Scientist: The target is the TnpV protein from Eubacterium, possibly just one domain of it: MNITYSQQGDYLLPDLTVPEEMPMPQGRYASLRKTYLMQHHYGLYLNLLTQGKLNAHLTEIQETASRRMAQIIRQMMEIEDVSETLKANNPMKWTGLVNNIQRGAEEQILQELIYN

The starting antibody Fv, numbered sequentially along each chain, is: VH: QVQLQQSDAELVKPGASVKISCKASGYIFANDTIHWVKQKPEQGLEWIGYIELEDGSTKYNEKFKGKATLTADKSSSTAYMQLNSLTSEDSAVYFCKMQGLGYWGQGTTLTVSS VL: DIVMTQSQKFMSTSLGNRVSVTCKASQNVKNYLAWFQQKPGQSPKTLIYSASKRASGVPDRFTGSGSGTDFTLTINNVQSEDLAEYFCQQDQTTPLTFGGGTKLEIK

Here is the predicted structure of the unmutated complex.
């Protein structure tokens, strides 16, 4: 190990760097994935944690899940012709479609990315 | 129903910066994202990154970190891409596109010439 | 990065024929594969999303098939307006990546 030093006032202090794991990502899907790994895949959880790769994995899961949610929701809204015209003309139908699309998209993401 | 209008073509000198705009109109959802794509003549397409219009969250292709900076103004539903330290390799057509079914802007041609 | 390979850069056909454009991913992308059409001087247009689903307004003579790593765009009954370049794109993992394109020429 080569240790470098930097000066702070009249002292030389060692520059100790350890590999930092990425910060814990903020988000629902990262949290759900972490919980699922701890409860159902504890060996994988420990491998990722001890290798300093857990937060990177959770970050990738969160970012992928969010992007996929946005993609699926937009695609389904266009298929179902969800629009401002529909909202104005039939707000009950609009609300029902939006809610069903959001729920369906999340169910898909949970199965594909989170609970496996 | 969604339209993406990009800013006009740019002719710039090496070392300069440029900011390309992409204004979204039509029915815009809170979770919509704008992707940026580079196309050089007779070459393929390269994904630069995306930005979420609601909160300005970004994701970049590592190849373009430091080269491109994505920002958004949600009040005008406009995304921006700034390209820094321009070289001839940055001469290309740049497209914005909406996530999902792929609404595409008309493209902005950037020419970097000494 | 996931490399998307379109092994045929150019294809020639006659009106009314059937052509198939292939795309191979270096890793499993499940069904997160789109096909785009780009006519000369124009922006790309989405033809197929989720490997096999036609975008709104796309004629049913365009079909997508495949999953995992091997994908095909099939154009039945080729029309003169199908003169274009066709790209695949994976949307499984960032960075999102495109195939190199296949230019369709009509004799």

Colleague: Every structure and binding change here is computed, reflecting a model's assessment of each variant's interface rather than a measurement.

Scientist: What does VH Y103G/VL D91Q do to predicted affinity?

Colleague: It lowers it. VH Y103 packs against and hydrogen-bonds to target E78. VL D91 makes a salt bridge to target R67, backbone hydrogen bonds to R67 and R68, and a hydrogen bond to Q71. Losing either the ring or the charge could matter, but the variant can't be placed reliably.

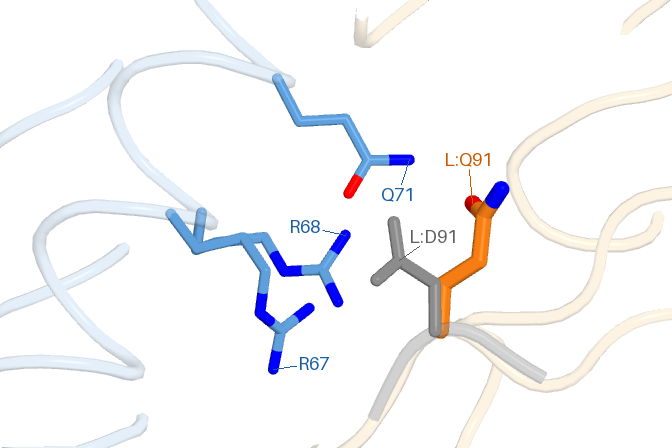
VL D91Q overlaid on the parent's pose near target R67, R68 and Q71, with the old side chain gray, the new one orange and target residues blue. Each close-up shows one of several predicted models, with close polar atoms joined by dashes; the discussion ignores those that don't recur across predictions.

Scientist: Is predicted binding better after VL Y32H, or not?

Colleague: No, it's worse. This CDR-L1 tyrosine rests against target R68 and hydrogen-bonds to E112. The shorter histidine may struggle to do both, though its pose is too uncertain to tell.

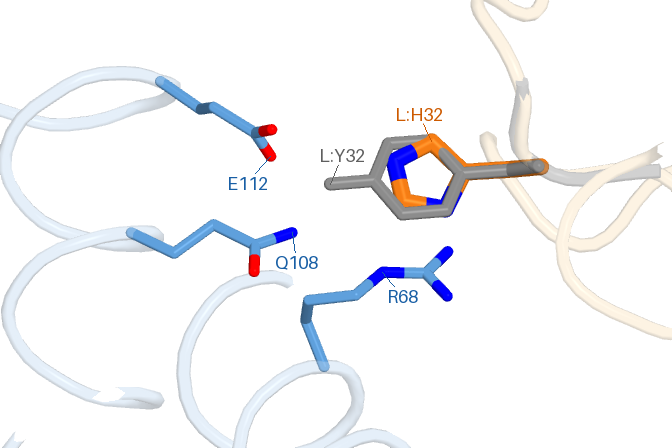
VL Y32H overlaid on the parent's pose, with target R68, Q108 and E112.

Scientist: With VL Q92E/L96I, is the binder expected to attach better than before?

Colleague: Yes, far better, and this becomes the parent. In CDR-L3, VL E92 keeps the backbone hydrogen bond to target R67, while VL I96 loses the leucine's faint touch on it. VH Q99 gains packing on target A70, but VH L101 and Y103 lose contacts. Those shifts hardly explain the gain. Extra negative charge near target R67 and R68 plausibly helps, though neither mutation is tested alone.

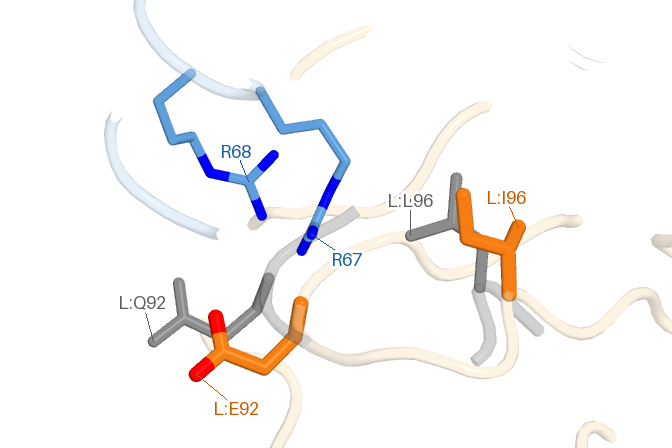
VL Q92E/L96I beside target R67 and R68.

Scientist: After VH Y27M, does modelled binding go down?

Colleague: No, it goes up, and the mutation is carried forward. The CDR-H1 methionine keeps the backbone hydrogen bond to target R74 and the packing on E84 and W94, and adds V82 and S83. A flexible side chain probably follows this target loop better than a rigid ring. Elsewhere, VH F29 gains contact with target W94, and VL S56 hydrogen-bonds to target E78.

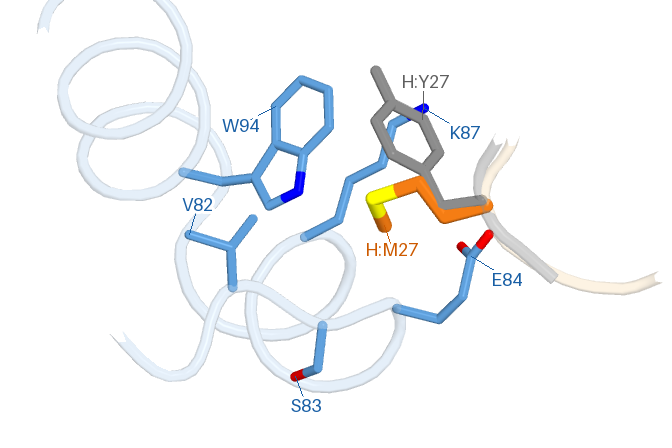
VH Y27M among target V82, S83, E84, K87 and W94.

Scientist: Should VH I28F/F29P count as a predicted gain of binding?

Colleague: No, as a large loss, with no dependable pose. VH I28 only grazes target R74, but VH F29 covers R74, M77, W94 and V98. Proline would give up much of that surface and constrain CDR-H1, though the added bulk at VH 28 may also contribute.

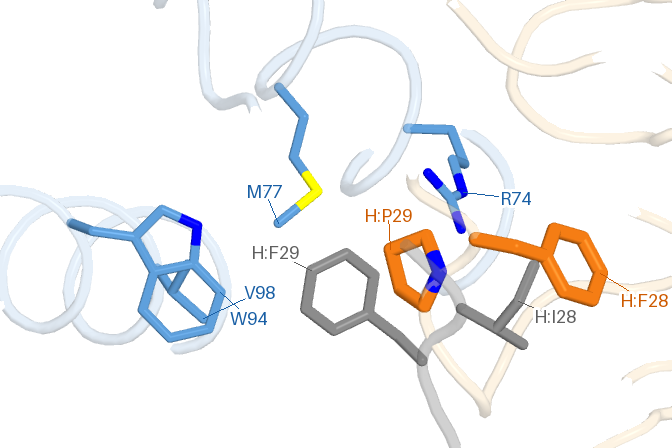
VH I28F/F29P overlaid on the parent's pose, with target R74, M77, W94 and V98.

Scientist: How does VL Y49L affect predicted affinity?

Colleague: It lowers it sharply. This framework tyrosine packs against target Q75, which leucine scarcely reaches. A new hydrogen bond from VL Y32 to target R68 doesn't compensate. The broad ring seems to provide a needed surface, even outside the CDRs.

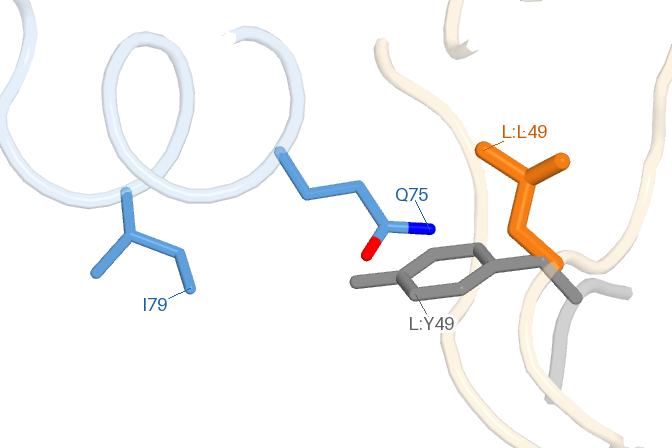
VL Y49L near target Q75 and I79.

Scientist: Is modelled binding better with VH Q99E?

Colleague: No, it's worse. In CDR-H3, both side chains pack on target R67, A70 and Q71 and hydrogen-bond to Q71. VH Y50 and L101 gain packing, while VL D91 loses its packing on target R67. The new acid may disturb that neighboring pair, but the contacts give no clear explanation.

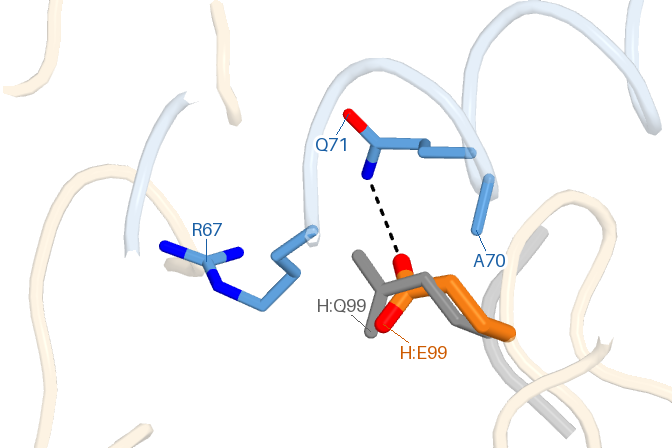
VH Q99E with target R67, A70 and Q71.

Scientist: Does the model have VH L101E/VL I96V attaching better than the parent?

Colleague: No, less well. VH L101 packs on target R74, whereas the glutamate lies against Q75 and E78, where like charges probably repel. VL V96 loses a marginal touch on target R67, and VH F29 and K59 also lose packing. Repulsion is the natural suspect, but it isn't isolated.

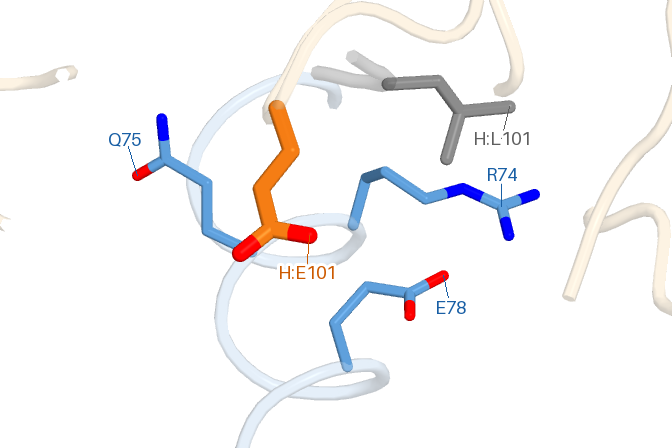
VH L101E with target R74, Q75 and E78.

Scientist: Does predicted binding fall after VH D32G/L101K?

Colleague: Yes, steeply, and no trustworthy pose emerges. In the parent, VH D32 forms a salt bridge with target R74, and VH L101 packs on the same arginine. Removing its acidic partner while putting a positive charge nearby could spoil that site twice over.

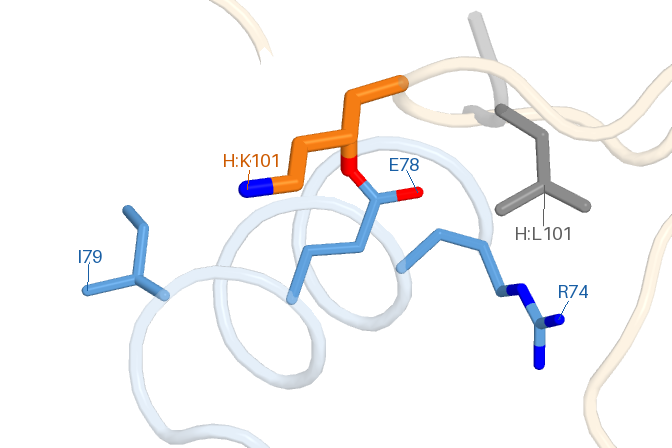
VH L101K near target R74, E78 and I79.

Scientist: Is VL D91E a gain-of-binding variant in the predictions?

Colleague: No, it loses a great deal. The parent's aspartate makes salt bridges and backbone hydrogen bonds to both target R67 and R68, and packs on R67. Glutamate retains only the backbone bond to R67. The charge is unchanged, so one extra carbon apparently puts the carboxylate out of position.

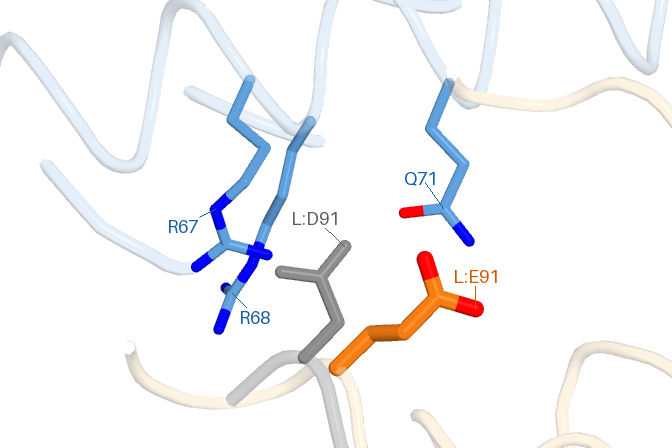
VL D91E with target R67, R68 and Q71.

Scientist: What happens to predicted affinity with VH G26P/VL T93I?

Colleague: It drops a long way. Proline loses VH G26's light touch on target E84, while VL 93 grazes target E60 and R67 with either side chain. Packing also disappears between VH Q1 and target S83, VH M27 and target W94, and VH K59 and target E63. Proline may distort CDR-H1, or isoleucine may suit its charged surroundings poorly.

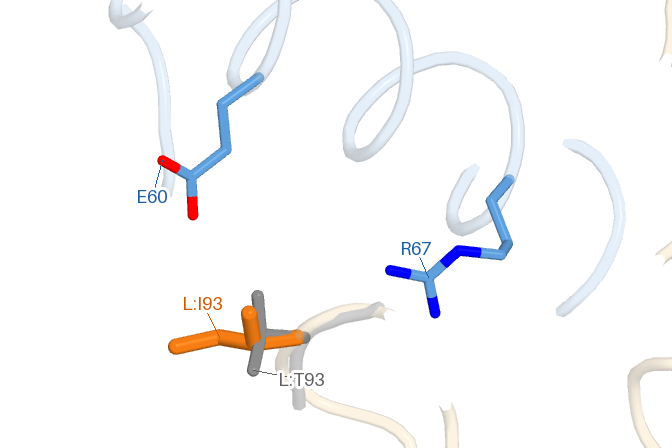
VL T93I near target E60 and R67.

Scientist: Is computed binding better after VH G100D/VL D91E, or not?

Colleague: No, it's far worse, and the binder sits differently. VH G100 lightly touches target Q71, R74 and Q75, but the aspartate packs on A70 and I73. VL E91 merely brushes target R67 and R74, without the old salt bridges. Since VL D91E alone is already very damaging, this says little about VH G100D.

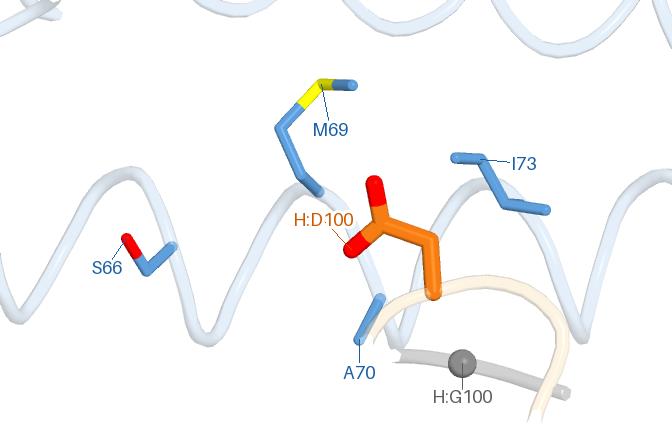
VH G100D with target S66, M69, A70 and I73, the parent overlaid on the new pose.

Scientist: Is VH F29I/Y50L expected to attach better than before?

Colleague: Yes, it attaches better in the model and becomes the parent. VH I29 packs on target I73 and M77, giving up the ring's contacts with R74, W94 and V98. In CDR-H2, VH 50 stays marginal, grazing target R67. VH M27 gains packing on target M77, VH N31 packs on target I73, and the VH G100 backbone hydrogen-bonds to target Q71. A smaller residue may let CDR-H1 settle against the helix, though the two mutations can't be separated.

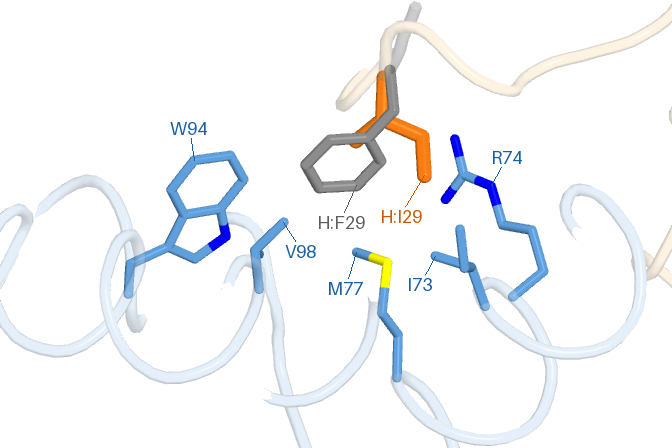
VH F29I with target I73, R74, M77, W94 and V98.

Scientist: On this parent, does VH Q99E bring predicted binding down?

Colleague: No, it stays about level, and the parent is kept. Glutamate still packs on target A70 and Q71, but loses the R67 contact and the Q71 hydrogen bond. VL D91 trades its salt bridge to target R67 for a hydrogen bond to Q71. In both backgrounds, then, the added acid loosens that pairing and brings no benefit.

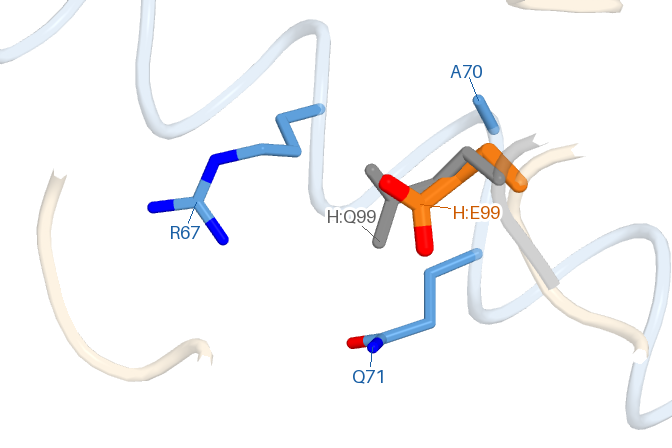
VH Q99E beside target R67, A70 and Q71.

Scientist: Should VH N31Y/L101F be considered a predicted gain?

Colleague: No, it loses binding. VH Y31 extends the packing from target I73 to M69 and A70, but sacrifices the asparagine's hydrogen bond to Q102. VH F101 lies on target E78 instead of R74, and the VH G100 backbone bond to target Q71 goes. The extra packing may not repay the lost hydrogen bonds.

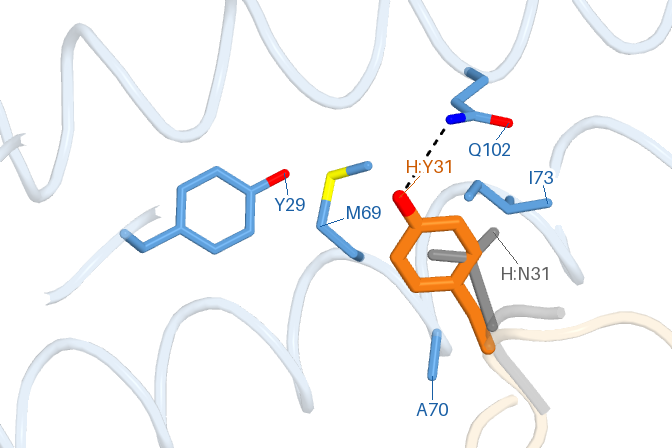
VH N31Y with target M69, A70, I73 and Q102.

Scientist: What does VH G26D/K59W do to modelled affinity?

Colleague: It lowers it greatly, leaving the pose unresolved. VH G26 skims target E84, and VH K59 packs on target E63. Aspartate could repel the first glutamate, while tryptophan replaces a complementary charge beside the second with bulk. Either might be responsible.

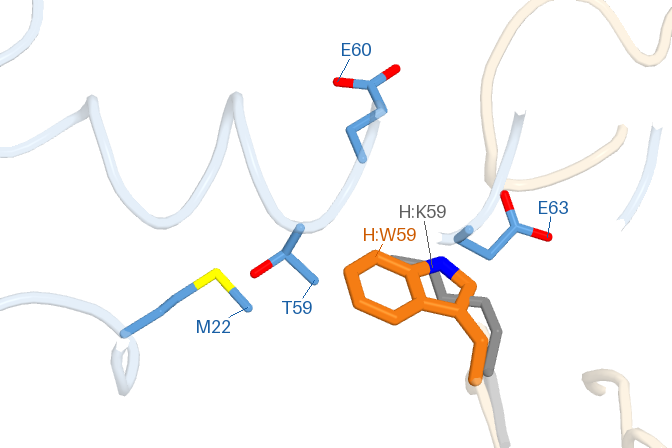
VH K59W near target M22, T59, E60 and E63.

Scientist: Is predicted binding better with VH I29L/VL Y32I?

Colleague: No, it's much worse. VH L29 keeps target M77 but exchanges I73 for R74, and VH N31 also comes off target I73. VL I32 still packs on target R68 but can't make the tyrosine's hydrogen bonds to R68 and E112. Together with the histidine result, that suggests the tyrosine matters, although VH I29L may share the cost.

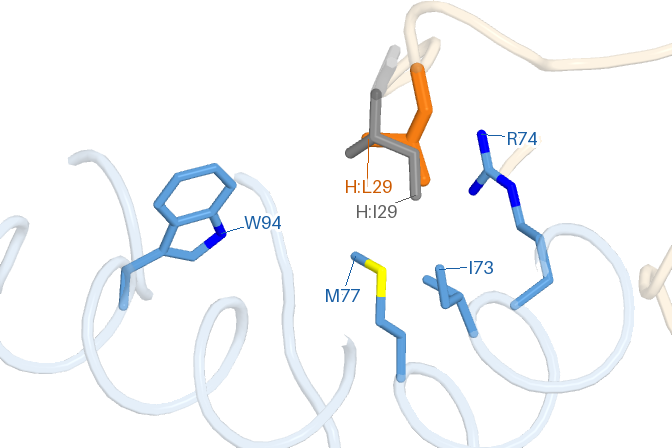
VH I29L with target I73, R74, M77 and W94.

Scientist: After VH M27Y/L50Y, is the binder expected to attach better?

Colleague: No, less well. VH Y27 keeps the backbone bonds to target R74 and E84 and most of the packing, but loses S83. VH Y50 gains packing on target R67, while VL Y32 loses its hydrogen bond to target R68. This fits the earlier preference for methionine, without settling the role of VH 50.

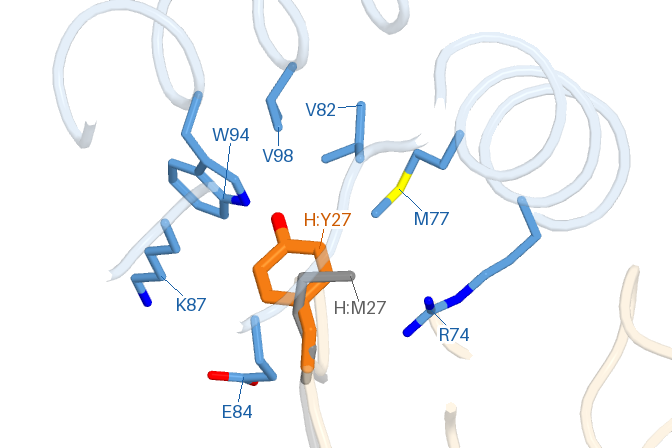
VH M27Y with target R74, M77, V82, E84 and W94.

Scientist: Which design comes out best overall?

Colleague: The one carrying VH Y27M/F29I/Y50L and VL Q92E/L96I. Its predicted binding is far better than the starting design's, and its interface is confidently modelled.

Its sequence is: VH: QVQLQQSDAELVKPGASVKISCKASGMIIANDTIHWVKQKPEQGLEWIGLIELEDGSTKYNEKFKGKATLTADKSSSTAYMQLNSLTSEDSAVYFCKMQGLGYWGQGTTLTVSS VL: DIVMTQSQKFMSTSLGNRVSVTCKASQNVKNYLAWFQQKPGQSPKTLIYSASKRASGVPDRFTGSGSGTDFTLTINNVQSEDLAEYFCQQDETTPITFGGGTKLEIK

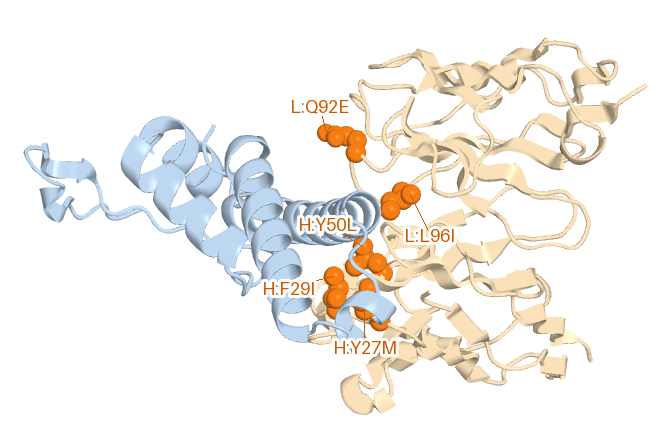
The whole final complex, with the target pale blue, the binder pale orange and side chains that differ from the start as orange spheres.

Scientist: So what does this target want from a binder?

Colleague: The predictions favor well-placed acids against its helical arginines: VL D91 at target R67, VL E92 at target R68, and VH D32 at target R74. Length matters as well as charge, since VL 91 doesn't tolerate glutamate. They also favor tyrosines at VL 32, bonding to target R68 and E112, and at VL 49, against target Q75.

The target surface formed by I73, M77, S83, E84 and W94 appears to suit nonaromatic hydrophobic residues, with the firmest evidence for VH M27 and support for VH I29 only from paired mutations. Around these, the best design has VH N31 bonding to target Q102, VH Q99 and G100 to target Q71, VL S56 to target E78 and VL T93 to target E60, with VH K59 against target E63.

The predictions argue against shrinking those two tyrosines or adding an acid at VH 99. More tentatively, because these changes come in pairs, they disfavor prolines in or beside CDR-H1, acids next to target E78 or E84, and charged or aromatic replacements for VH L101.